Nanobody design against a DjlA N-terminal domain-containing protein

The target is a co-chaperone DjlA N-terminal domain-containing protein from Chromatiaceae: MSTLELTPYPDNSAEALLRVITLFIVSDGEVADGEVEILDDLGVFETLGVDHNRFAEVFDAYCDDLIAHAGTSRYVGLNDLEWIDAVLAPVTEVSRRRMLARVLLLVARADGHFADSELAIYRRILERWEIDLDSLAEAD

The starting nanobody, numbered sequentially along its chain, is: QVQLQESGGGLVQAGGSLRLSCAASGSISRNNIMGWYRQAPGKQREFVAISGRRVTKYAGSVKGRFTISRDNAKNTVYLQMNSLEPEDTAVYYCNVASIFNIYWGQGTQVTVSA

Predicted complex (target, then binder):
């Protein structure tokens, strides 16, 4: 098995999904203002059946896992596809993949820009999950 | 089905004001973000402003000049555009988004003459 030091979460669990969100929002080493409010306004935590404390736990576990993987860096390089793919792997249901793709797009676009790292990760997500960006306007 | 209808666009001289409206017809998720985006000729669609329950954000280029507001009872979002500049000329699109769906309006033209 891979020796990547990721906390094990069940496939399609709330924690697996929250970790993908965490990967995205900390990809440049900082959390932008308003990103958590956007998640809250979209009802992400309500839909996943978790609260902000659980998100904070997943966030902290991700940062610990990332440090163990990459040393003291709190972000993933643009070519660390093994790490990105490992974070994405537990999310296998098409509906959850599409939900996350919408959420991440809204988080990024609501800030008025994609950071280079966010764009690279988003492109990998769309590629890995075989999501056509235009299809996200369709109802699930 | 949700349909979005923008209104309030038009031609205005630089320094003028316009107020855009977008009414959503149909059932939308109570957890939504409404917003405005714009697309100038030959450019990609860009963010202007969004409004949710807690969040309100503006593009840097419009901050201080544009104000987004919403009437949740009418499922309507507004964009008050003051101190308009020729660079604000674009088709303005209404957007309503949730984790289940993203809806776009057909757009309304705003033209700001020098």
């Amino acid at each position: 098995m891979s020796t990547l030091e990721l906390t094990p979460y069940p496939d399609n669990s709330a924690e697996a999904l929250l970790r993908v969100i965490t990967l995205f929002i900390v990809s440049d080493g900082e959390v932008a203002d308003g990103e958590v409010e956007i998640l809250d306004d979209l009802g992400v935590f309500e839909t996943l059946g978790v609260d902000h404390n659980r998100f904070a736990e997943v966030f902290d576990a991700y940062c610990d896992d990332l440090i163990a993987h990459a040393g003291t860096s709190r972000y993933v390089g643009l070519n660390d596809l093994e790490w990105i793919d490992a974070v994405l792997a537990p999310v296998t249901e098409v509906s959850r993949r599409r939900m996350l793709a919408r959420v991440l797009l809204l988080v990024a676009r609501a800030d008025g820009h994609f950071a280079d790292s966010e764009l690279a990760i988003y492109r990998r997500i769309l590629e890995r999950w075989e999501i056509d960006l235009d299809s996200l306007a369709e109802a699930d | 089905q949700v349909q979005l209808q923008e209104s309030g666009g038009g031609l205005v001289q630089a320094g003028g004001s316009l107020r855009l409206s977008c009414a959503a017809s149909g059932s939308i998720s109570r957890n939504n973000i409404m917003g405005w985006y714009r697309q100038a000729p030959g450019k990609q669609r860009e963010f202007v402003a969004i409004s949710g329950r807690r969040v309100t954000k503006y593009a840097g280029s419009v901050k201080g000049r544009f104000t987004i507001s919403r009437d949740n009872a009418k499922n309507t979002v507004y964009l008050q555009m003051n101190s308009l500049e020729p660079e604000d000329t674009a088709v303005y699109y209404c957007n309503v988004a949730s984790i289940f769906n993203i809806y776009w309006g057909q757009g309304t033209q705003v033209t700001v003459s020098a």

All structures and binding effects described here are computed predictions, with no experimental measurement behind them.

1. K57R leaves predicted affinity about the same. In CDR2, Lys57 forms a salt bridge with target Asp111, hydrogen-bonds to the backbone of target Asp33 and rests against target Ala110. Arginine keeps the charge but only grazes target Gly34 and Ala110, which suggests that the lysine's contacts are dispensable. The starting design remains the running best.

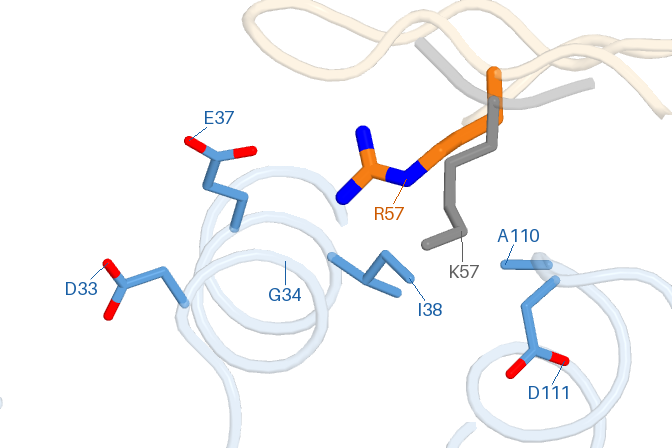
K57R is shown with the old side chain in gray, the new one in orange and target residues, including Asp33, Ala110 and Asp111, in blue. Each close-up shows one of several predicted models, with close polar atoms joined by dashes; only those that persist from model to model count as bonds in the text.

2. I33M + V55Y makes no appreciable difference to the prediction. Ile33 in CDR1 lies against target Ile38, Asp41 and Leu42, whereas methionine keeps only Leu42. In CDR2, Tyr55 retains the valine's contacts and adds target Gly34, Glu37 and Ala110, with a hydrogen bond to the Ala110 backbone. Gains and losses may cancel, and neither substitution is kept.

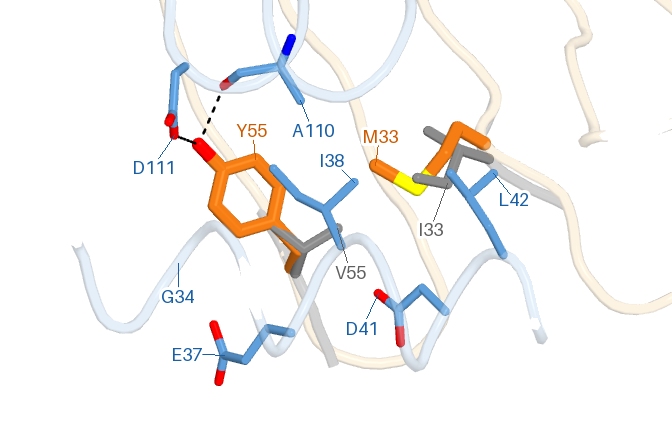
I33M + V55Y is shown with target Glu37, Ile38, Asp41, Leu42 and Ala110.

3. I33L + K57R is predicted to improve binding. Leu33 keeps only target Leu42 of the isoleucine's partners. Arg57 exchanges the lysine's contacts for a salt bridge with target Glu37, and binder Val55 settles against target Glu37 and Asp41. Since K57R alone is neutral, the leucine probably matters, either by itself or together with the arginine. The pair enters the running best.

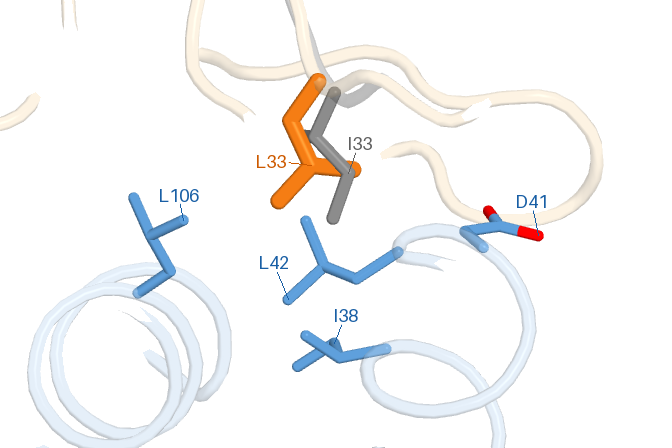
I33L is shown beside target Ile38, Asp41, Leu42 and Leu106.

4. With S98V + I99L, predicted affinity falls. CDR3 position 98 makes little contact as either residue. Ile99 sits against target Thr47, Met99 and Val103 and makes a backbone hydrogen bond to target Arg102; leucine picks up target Val44 but loses Val103 and that bond. Binder Arg57 also loses its salt bridge. Leucine's different branching may fit this largely nonpolar patch less well, though the substitutions are not tested separately. Both are dropped.

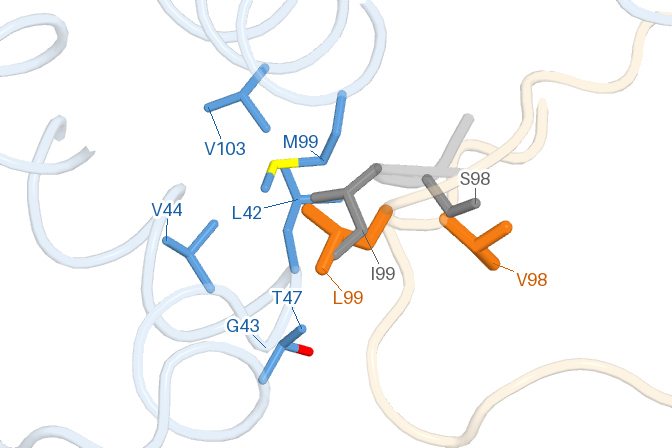
S98V + I99L is shown with target Leu42, Val44, Thr47, Met99 and Val103.

5. N31Q + F100Y comes out level with the running best. In CDR1, the longer amide of Gln31 does what Asn31 does, touching target Leu42 and Gly43 and hydrogen-bonding to target Glu46. In CDR3, Phe100 only skims the target, and Tyr100 bonds to target Arg102 through the backbone, which needs no hydroxyl. The pair is not adopted.

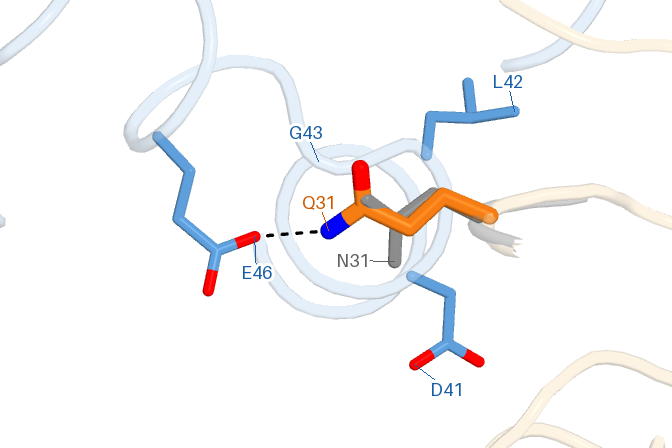
N31Q is shown near target Leu42, Gly43 and Glu46.

6. R30M leaves the prediction essentially unchanged. Arg30 in CDR1 forms a salt bridge with target Glu46, while the uncharged methionine finds no lasting partner. The bridge therefore seems to contribute little, as is common for ion pairs open to water. Arg30 stays.

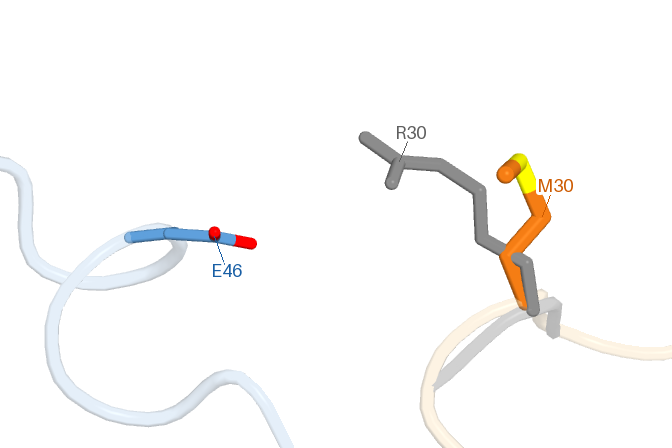
R30M is shown with target Glu46.

7. With I99V, predicted affinity holds steady. Valine, one carbon smaller, loses target Thr47 but keeps target Met99 and Val103 and the backbone bond to target Arg102. It shares isoleucine's branch at the beta carbon, which may preserve the fit. The running best retains Ile99.

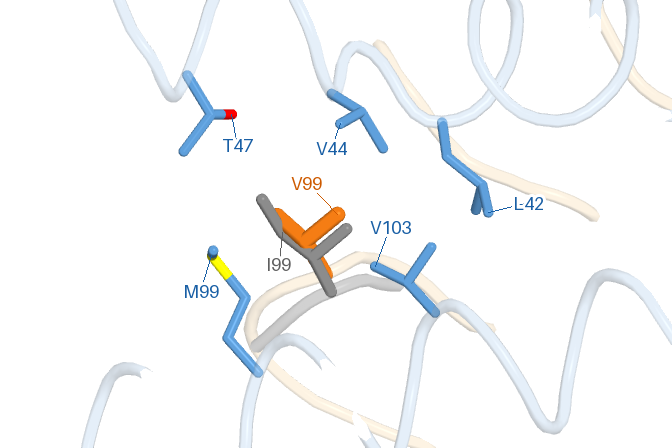
I99V is shown among target Thr47, Met99 and Val103.

8. R53Y + R57F is predicted to impair binding. CDR2 position 53 keeps its backbone hydrogen bond to target Asp41. Phe57 gives up the salt bridge with target Glu37 and lies against target Gly34, Ile38 and Ala110. Removing two positive charges beside an acidic helix plausibly costs more than the ring returns, although neither substitution can be singled out. Both arginines stay.

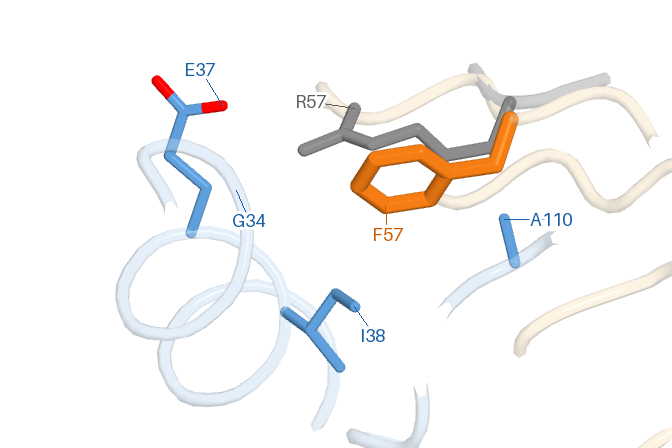
R57F is shown with target Gly34, Glu37, Ile38 and Ala110.

9. I102W comes out behind in the prediction. The binder's Ile102, in CDR3, leans on the target's Arg102, and tryptophan extends that contact to target Leu105, Leu106, Leu136 and Ala137. The wider contact does not explain the decline, though so large a ring may be awkward to accommodate. Isoleucine is retained.

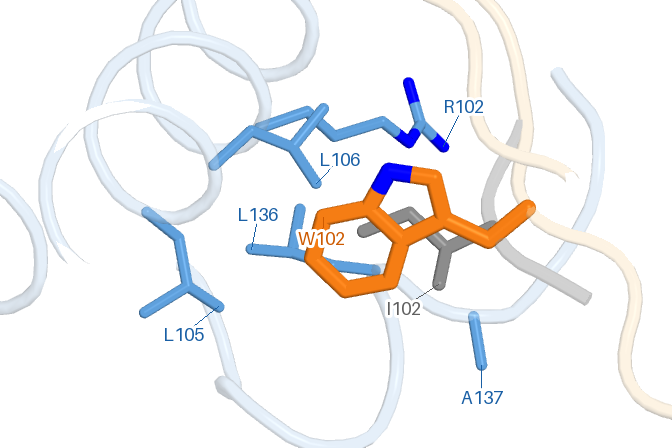
I102W is shown beside target Arg102, Leu105, Leu106, Leu136 and Ala137.

10. With L33W + I99T, the modelled interface deteriorates sharply. Trp33 reaches beyond target Leu42 to Ile38, Leu106 and Ala110 and hydrogen-bonds to target Asp41, while binder Val55 loses its hold on target Ile38. Thr99 still meets target Met99 and Val103 but loses target Thr47 and the backbone bond to Arg102. Crowding by the tryptophan, a hydroxyl in a nonpolar patch, or both could be responsible. The variant is discarded.

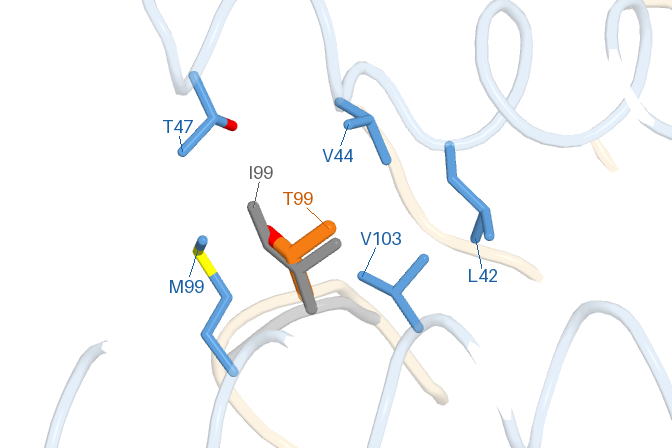
I99T is shown among target Leu42, Thr47, Met99 and Val103.

11. With R54T, predicted affinity rises. Arg54 in CDR2 holds target Asp41 only through a backbone hydrogen bond; threonine keeps this and adds a bond from its hydroxyl. Binder Arg53 and Arg57 also gain hydrogen bonds to the target backbone, at Asp40 and Gly34 respectively. A short donor seems to suit this carboxylate better than a long, flexible cation and may help seat the loop. Thr54 is carried forward.

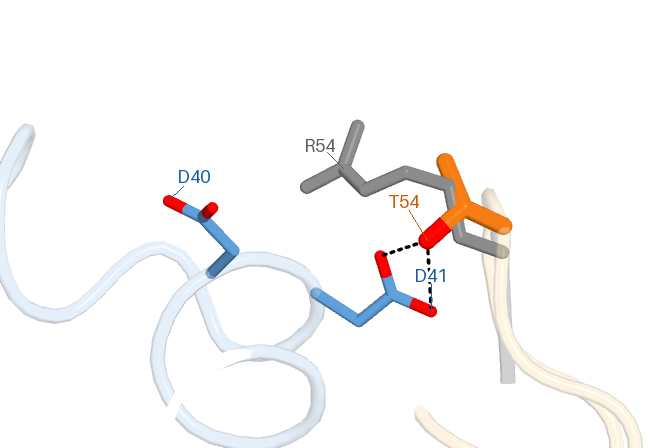
R54T is shown next to target Asp40 and Asp41.

12. G52K + I102F comes out far behind in the prediction. In the running best, Gly52 in CDR2 just brushes target Asp41, and binder Ile102 rests on target Arg102 and Ala137. The variant cannot be placed reliably on the target, so there are no new contacts to interpret. Lysine may lack room where glycine sits, or the ring may share the drawback of I102W. Neither is kept.

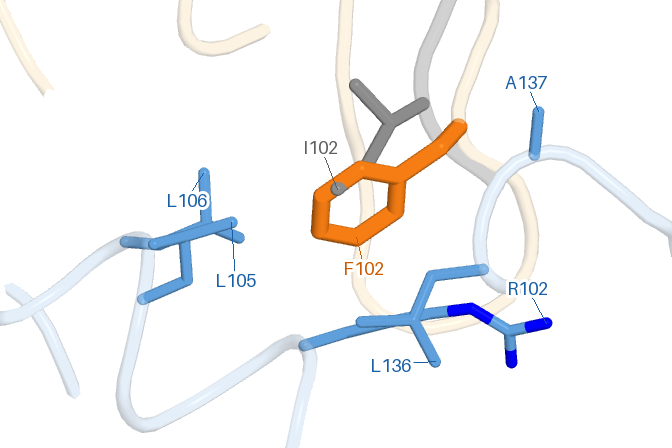
I102F is shown with target Arg102, Leu106 and Ala137.

13. With A97G + F100Y, the modelled interface improves. Ala97 in CDR3 touches target Leu106; glycine largely withdraws from it, and binder Ile102 now reaches that leucine. Tyr100 keeps the phenylalanine's backbone bond to target Arg102. Removing the methyl group may let the loop settle differently. The neutral result in variant 5, which includes F100Y, hints at a role for the glycine but does not isolate it. Both substitutions join the running best.

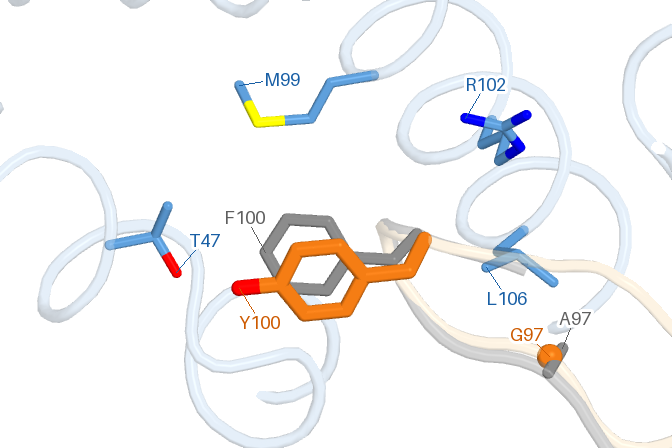
A97G + F100Y is shown with target Thr47, Met99, Arg102 and Leu106.

14. For N31H + S98D, predicted affinity is lower. His31 keeps the asparagine's contacts with target Leu42 and Gly43 and adds a hydrogen bond to target Glu46. Asp98, like the serine, only grazes target Leu42, Arg102 and Leu106. The contacts show no clear cause, but a carboxylate near two leucines may shed water without gaining a firm partner. The running best is unchanged.

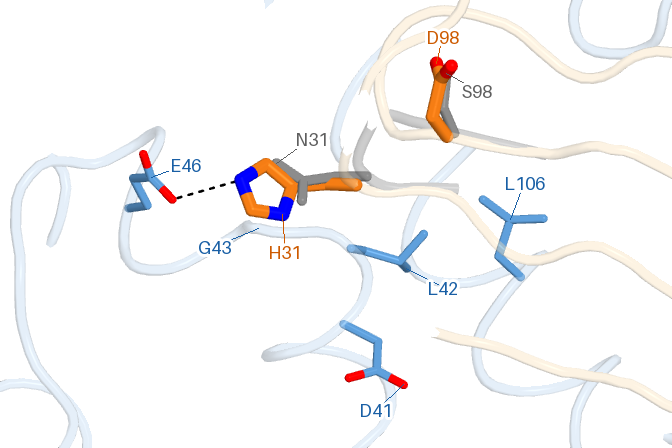
N31H + S98D is shown near target Leu42, Gly43, Glu46 and Leu106.

15. N32S + L33Y is predicted to impair binding severely. In CDR1, Ser32 loses the asparagine's faint contact with target Asp41. Tyr33 keeps the leucine's partners, target Ile38 and Leu42, and adds Asp41. However, binder Val55 parts from target Ile38, and binder Ile102 from target Leu106. Val55 suffers the same loss in variant 10, suggesting that a ring at position 33 displaces its neighbours, although both variants carry a second substitution. The pair is dropped.

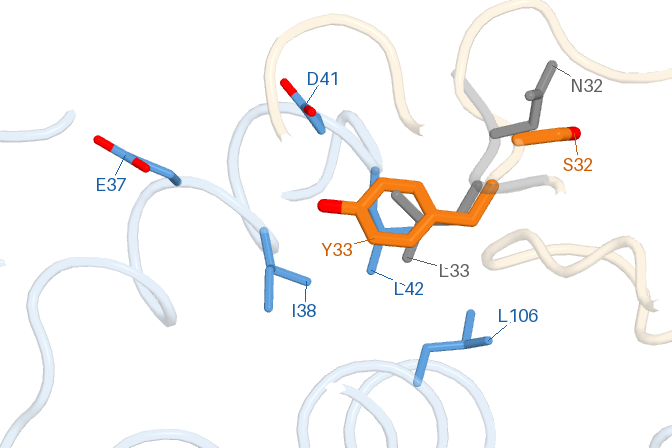
N32S + L33Y is shown with target Ile38, Asp41, Leu42 and Leu106.

16. N31H + N101G gives about the same predicted affinity as the running best. His31 again adds a bond to target Glu46, and CDR3 position 101 stays peripheral as either residue. Binder Ile102 gains a backbone-to-backbone bond with target Leu136, while binder Tyr100 loses its bond to target Arg102, perhaps an even trade. The tolerance of histidine here makes Asp98 the likelier liability in variant 14. Neither substitution is adopted.

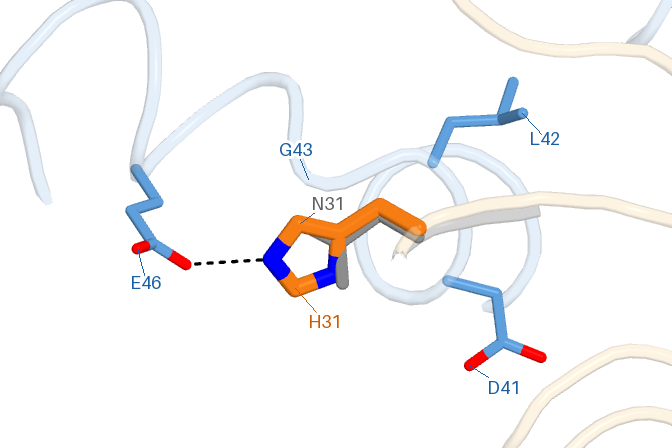
N31H is shown beside target Leu42, Gly43 and Glu46.

The overall best is variant 13, which carries I33L + R54T + K57R + A97G + F100Y. It comes out far ahead of the starting design in the prediction, and its interface is modelled with confidence.

Its sequence is: QVQLQESGGGLVQAGGSLRLSCAASGSISRNNLMGWYRQAPGKQREFVAISGRTVTRYAGSVKGRFTISRDNAKNTVYLQMNSLEPEDTAVYYCNVGSIYNIYWGQGTQVTVSA

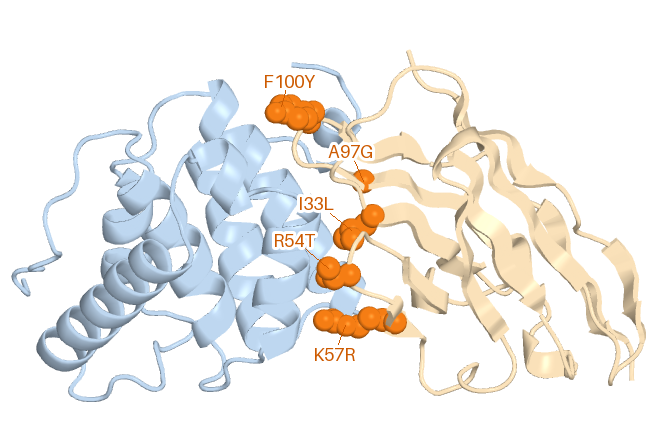
The final complex is shown with the target in pale blue, the binder in pale orange and the side chains that differ from the start as orange spheres.

The predictions favor a binder whose CDR2 grips the target's acidic helix around Glu37 and Asp41. Binder Arg53, Thr54 and Val55 all make backbone hydrogen bonds to target Asp41, with a salt bridge from Arg53 and a hydroxyl bond from Thr54. That short donor at position 54 is the only improvement traced to a single substitution. A positive residue suits binder position 57, where arginine bridges target Glu37 and Asp111.

Elsewhere, the predictions favor aliphatic side chains of moderate size: Leu33 against target Ile38 and Leu42, isoleucine or valine at position 99 against target Met99 and Val103, and Ile102 against target Arg102 and Leu106. Binder Gly97 and Tyr100 are favored as a pair, and the CDR3 backbone bonds to target Arg102. Framework Tyr37 and Trp104 on target Arg109, and Phe47 on target Gly112, complete the interface but are untested. Binder positions 30, 31 and 101 appear tolerant.

The changes to avoid, on these predictions, are aromatic rings at binder positions 33 and 102, leucine or threonine at 99, aspartate at 98, lysine at 52, and the joint loss of Arg53 and Arg57. Apart from I102W, these cautions rest on paired substitutions. Touching more of this target does not by itself raise predicted affinity.